A methionine lies on a strand in the middle of our site, with isoleucines and a tyrosine nearby and charged helices alongside. It belongs to the target, a gamma-glutamylcyclotransferase AIG2-like domain-containing protein from Clostridium.

Here is the target sequence: MVYFAYGSNLCLEQMKKRCPEAIPMISVHLDDYKLVYNKYADIIPCEGEKVYGAIYEISLNDLKNLDKYEEYSDLYEKIDLIVQDINGISYEAFAYVMNEKGDKTPDKRYLDIINKGYEDWGIIY

And here is the starting design, a 92-residue minibinder: SDKEKVKQIIKMLKEAIKEVDELVNSDVSAKEFRKRAKKIREKMFFLFQASKSIAKTSPKYKPKLEEVMSILRKLLVKLADAQLKKEQEEEQ

Backbone model:
Amino acid sequence: MVYFAYGSNLCLEQMKKRCPEAIPMISVHLDDYKLVYNKYADIIPCEGEKVYGAIYEISLNDLKNLDKYEEYSDLYEKIDLIVQDINGISYEAFAYVMNEKGDKTPDKRYLDIINKGYEDWGIIY
Amino acid sequence: SDKEKVKQIIKMLKEAIKEVDELVNSDVSAKEFRKRAKKIREKMFFLFQASKSIAKTSPKYKPKLEEVMSILRKLLVKLADAQLKKEQEEEQ
């Protein structure tokens, strides 16, 4: 199954630890959403905006691990979406989005992990 | 034809194997490694998608293309792991 990461799971080192069977595939973007923070990364619909990230092919064991990390506090739900690579090719994927919306400042350490993930994938926007 | 497409996929797979091995064994900076790895990853993912597409519609070539996809999965993991190792070595 195909997982779209836009937060700390962009970091290859962290994703390797959480999902040891995950296969890093390619960097992608999600149209008509914007990246926001409610202590952790979240995405909300926003016409004309983009969210940059990457897709992984994950196993059922990886999915169980992700569900623990993302649903650890019942904060996230899964949604299905369509993401695109630089060439405009579309891929079906799922992502985690926060159930409760808010605007809480993330920790610097958390942001550093996301920025490391952007670096890992060569994401420049 | 599917036969010609599969032949080209196998040729490009052999090239990708060589590119991954050469980069993994290279003495480039972590920054240069990430730049080259991105290009190789894009090529391998294209081959993966092409193989998957043909495998869905061609029973004759499906077993060979599933083997190609299996090799590409291993290469994608190998490349990402080598990128992490390169970064860790440079930071020490």

That methionine is M25, and the binder meets it with its second and third helices. Every structure and outcome here is computed, so take them as plausible estimates rather than measurements. Each trial mutates the best binder so far, which we call the working design.

We begin with L84K. Should it be adopted, the target is predicted to be held far more weakly. L84, on the binder's third helix, rests against the target's L12 and E13. The lysine variant cannot be placed reliably, so we can only infer that a charge is unwelcome beside L12.

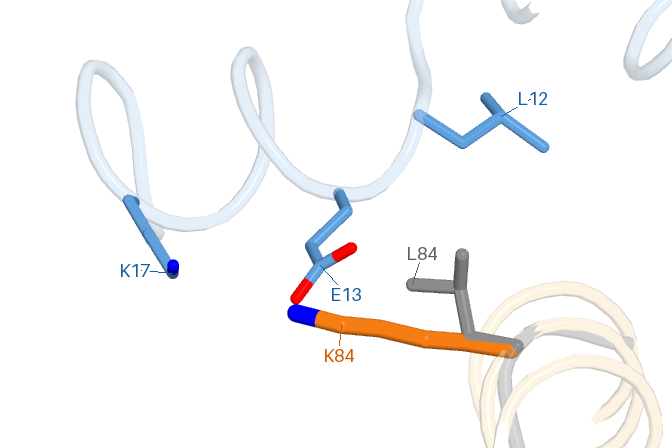
L84K is laid onto the earlier design's pose, with the old side chain gray, the new one orange, and target residues L12, E13 and K17 blue. Here and below, any dashes link polar atoms that lie close in one sampled model; the description keeps to bonds found in a majority of the models.

By the model's reckoning, E87Q makes a stronger binder than the working design. E87, further along that helix, pairs with the target's K116 but also sits near its negative D120. Glutamine gives up the salt bridge and hydrogen-bonds to D120, so relief from repulsion probably outweighs the loss. We keep it.

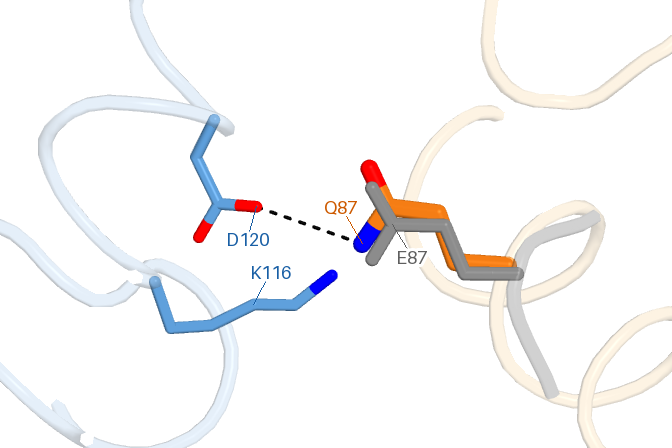
E87Q is shown with the target's K116 and D120.

Next to the working design, the Q49A variant is expected to bind worse. Q49, on the second helix, lies against the target's Y91. Alanine touches target I89 instead, while the binder's R41 loses target M25 and W121. The longer side chain may help seat this helix, and it stays.

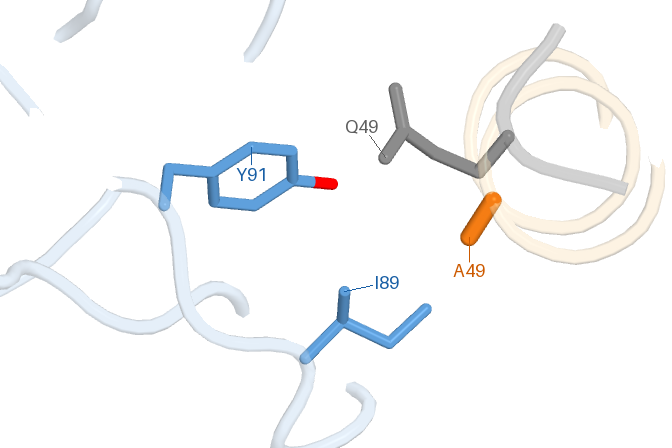
Q49A is shown with the target's I89 and Y91.

Should we adopt L84I, the modelled grip tightens. Isoleucine retains the target's L12 and E13 and adds K16. Nearby, binder Q88 hydrogen-bonds to target E13 and binder E91 pairs with target K116, although Q87 loses its bond to the target's D120. The new shape seems to suit this patch, and we carry it forward.

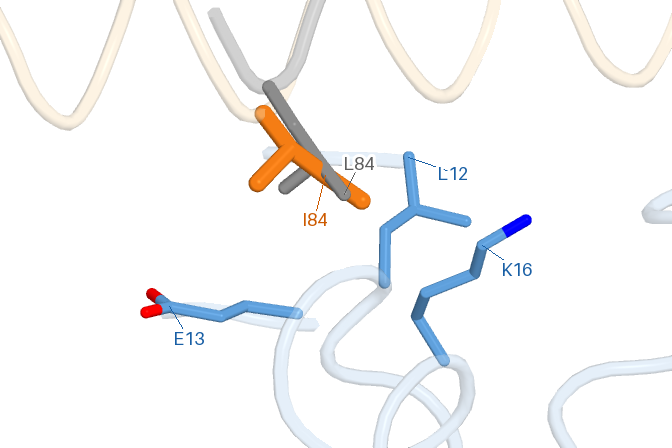
L84I appears beside the target's L12, E13 and K16.

The model rates I84V about as good a binder as the working design. Valine still meets the target's L12 and E13 but no longer K16, so that contact looks dispensable. What valine shares with isoleucine, a hydrophobic branch close to the backbone, may matter more. We stay with isoleucine.

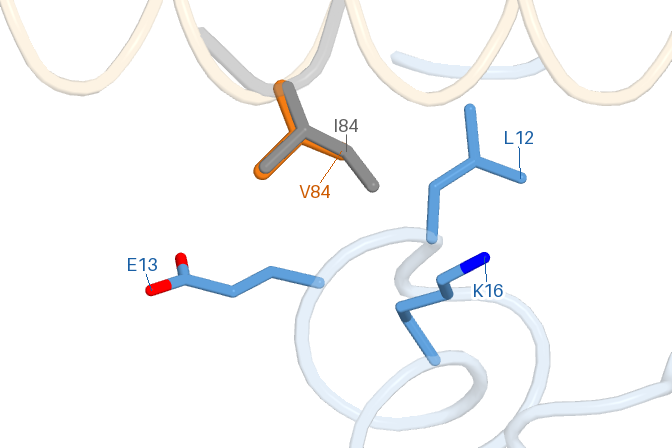
I84V appears beside the target's L12, E13 and K16.

Compared with the working design, R73V is predicted to bind far worse. R73, on the third helix, lies along the target's I23 and forms a salt bridge with its E57. The variant has no dependable pose, but valine presumably fails for want of reach and charge. Arginine stays.

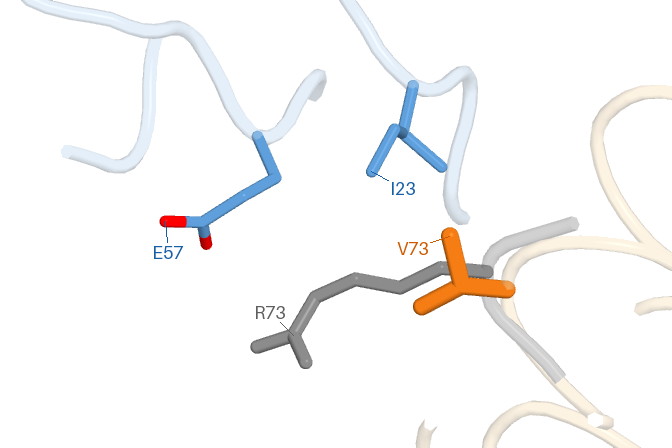
R73V is drawn with the target's I23 and E57.

With V28I, we expect the target to be held about as tightly as before. Neither residue makes lasting contact with the target from this binder loop. Binder R34 picks up contact with target E119, to no evident benefit, and we leave the mutation behind.

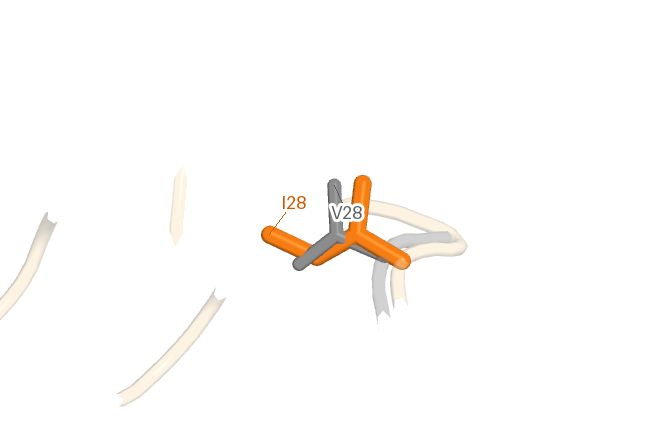
V28I is shown with no target residue close enough to draw.

By the model's estimate, K38V binds about as well as the working design. On the second helix, lysine hydrogen-bonds to the backbone of the target's G122, whereas valine leans on its W121. A hydrophobic contact apparently makes up for a polar one. We retain lysine.

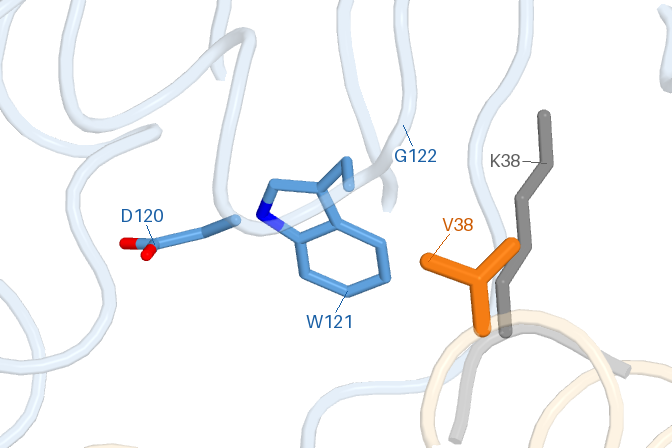
K38V is shown with the target's D120, W121 and G122.

Set against the working design, I84A is computed to bind far worse. Alanine keeps the target's E13 but loses L12 and K16, and binder K38 and Q88 also lose contacts. New contacts from binder R34 and A80 do not compensate. Since valine sufficed, a lone methyl is probably too small to cover this patch, and isoleucine stays.

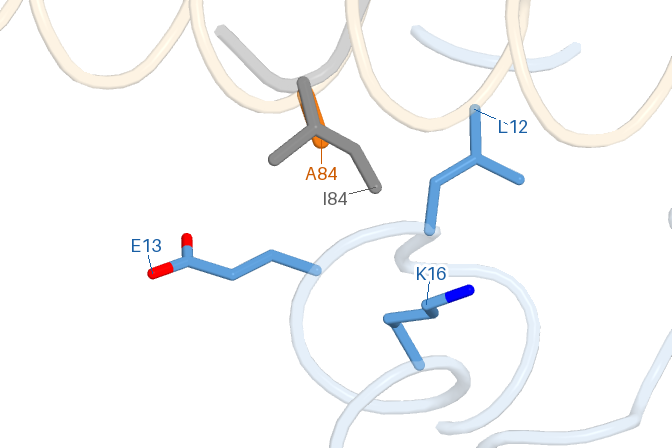
I84A is drawn with the target's L12, E13 and K16.

Should A80F go in, the predicted hold becomes far weaker. A80, on the third helix, sits against the target's P24. Phenylalanine keeps that contact and reaches target L12, while binder Q87 regains its hydrogen bond and Q88 loses some packing. These contacts do not explain the drop, though the ring may be too bulky for the gap. We keep alanine.

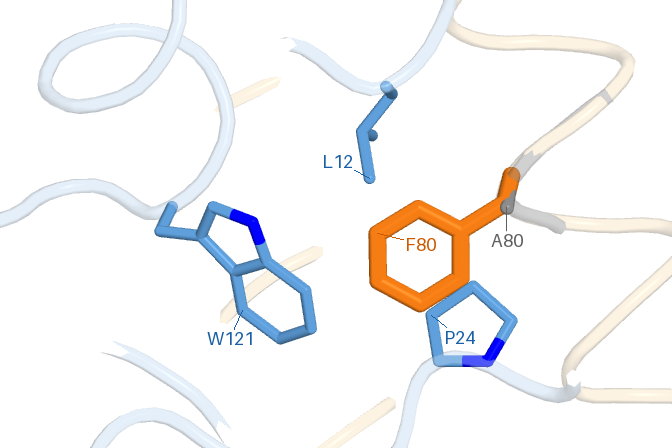
A80F appears among the target's L12, P24 and W121.

The model judges L76F a stronger binder than the working design. From the third helix, both side chains touch the target's I23 and M25, but the ring plausibly covers them more fully. The second helix adjusts too: F45 gains target I55 and R34 bonds to the backbone of target E119, while R41 and E42 ease off the target's M25 and I26, respectively. This mutation joins the working design.

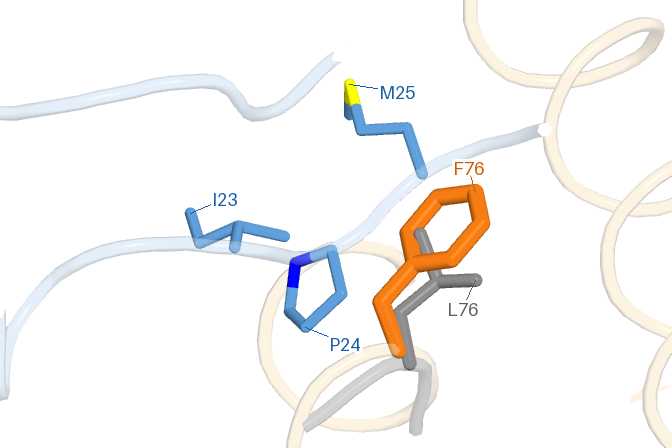
L76F is shown with the target's I23, P24 and M25.

Next to that design, R41P is expected to bind far worse. Arginine lies against the target's W121, while proline only grazes its M25 and I26. Proline also lacks the backbone hydrogen a helix relies on, so it may distort the second helix. We set it aside.

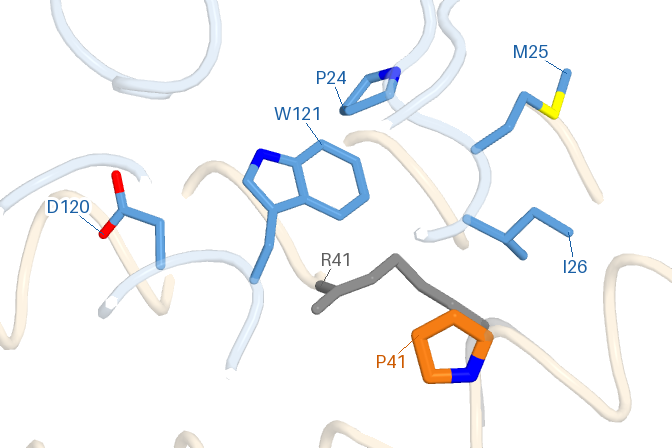
R41P is drawn with the target's P24, M25, I26, D120 and W121.

If we make E42D, the modelled hold is about the same. Either acid, on the second helix, merely brushes the target's I26, so shortening it probably costs little. Binder K38 loses its bond to target G122 without a clear penalty. Glutamate remains.

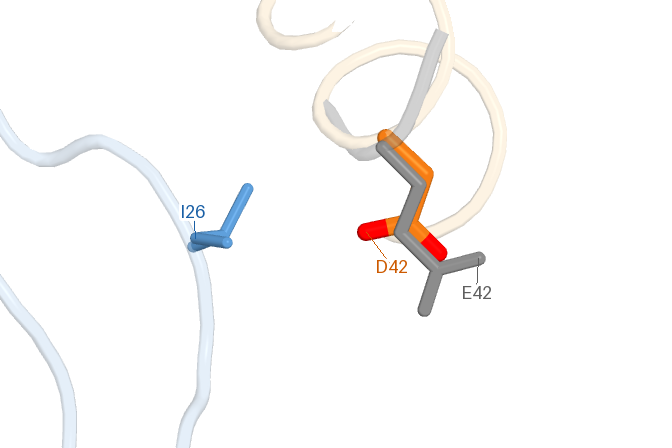
E42D appears beside the target's I26.

By the model's reckoning, R73P is a far weaker binder than the working design. Proline still touches the target's I23, but the salt bridge to its E57 is gone. Helix strain may contribute, yet valine also fared badly here, which points to the long, positive side chain as the missing ingredient. Arginine stays again.

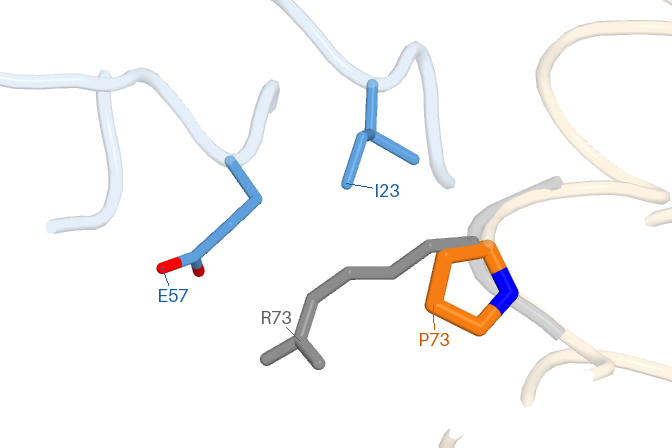
R73P is shown with the target's I23 and E57.

Relative to the working design, F45K is predicted to bind worse. From the second helix, F45 spans the target's M25, I26, I55 and Y91. Lysine reaches all but I55, and binder R41 loses target W121. A flexible, charged chain is likely a poor substitute for a ring on this hydrophobic surface, so we keep phenylalanine.

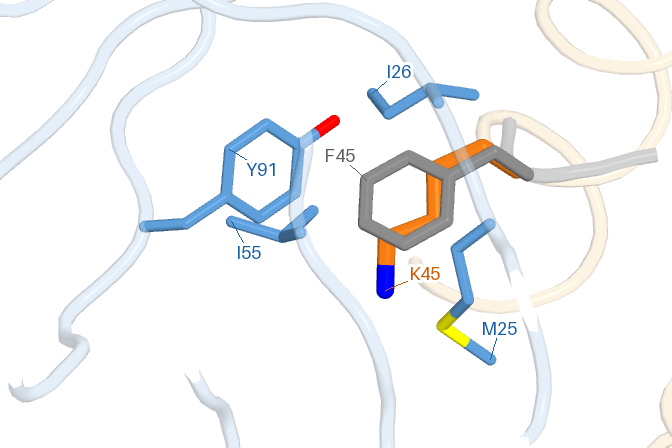
F45K is drawn with the target's M25, I26, I55 and Y91.

Should F76N be adopted, we expect the target to be held more weakly. Where the ring covers the target's I23 and M25, asparagine only skims them and P24, and binder R41 again loses target W121. Asparagine seems too small and polar for this spot, and we pass it over.

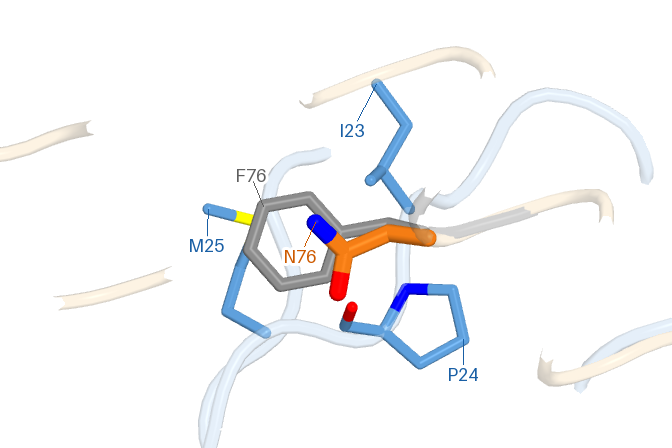
F76N appears beside the target's I23, P24 and M25.

The best design overall is therefore E87Q+L84I+L76F, with a confidently modelled interface and far better predicted binding than the start.

Its sequence is: SDKEKVKQIIKMLKEAIKEVDELVNSDVSAKEFRKRAKKIREKMFFLFQASKSIAKTSPKYKPKLEEVMSILRKLFVKLADAQIKKQQEEEQ

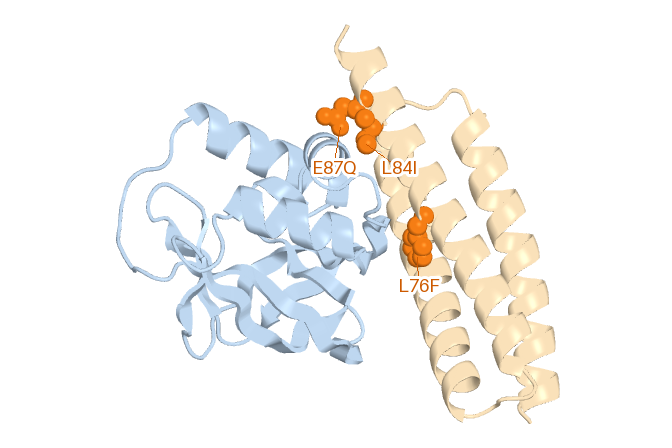
The whole final complex has the target in pale blue and the binder in pale orange, with the side chains of E87Q+L84I+L76F as orange spheres.

So what does this target want? The predictions favor aromatic rings at binder positions 45 and 76, over the hydrophobic strands around the target's M25. Around them, they favor long side chains on the binder: R73 reaching target E57, R41 against target W121, and Q49 against target Y91. Toward the target's helices, they prefer isoleucine or valine at binder position 84, and neutral glutamine over glutamate at 87, near the target's D120. Binder positions 28, 38 and 42 tolerate the substitutions tried.

The same predictions argue against a bulky ring at binder position 80, a charged or tiny residue at 84, polar replacements for the rings at 45 and 76, and proline in place of the helical arginines at 41 and 73.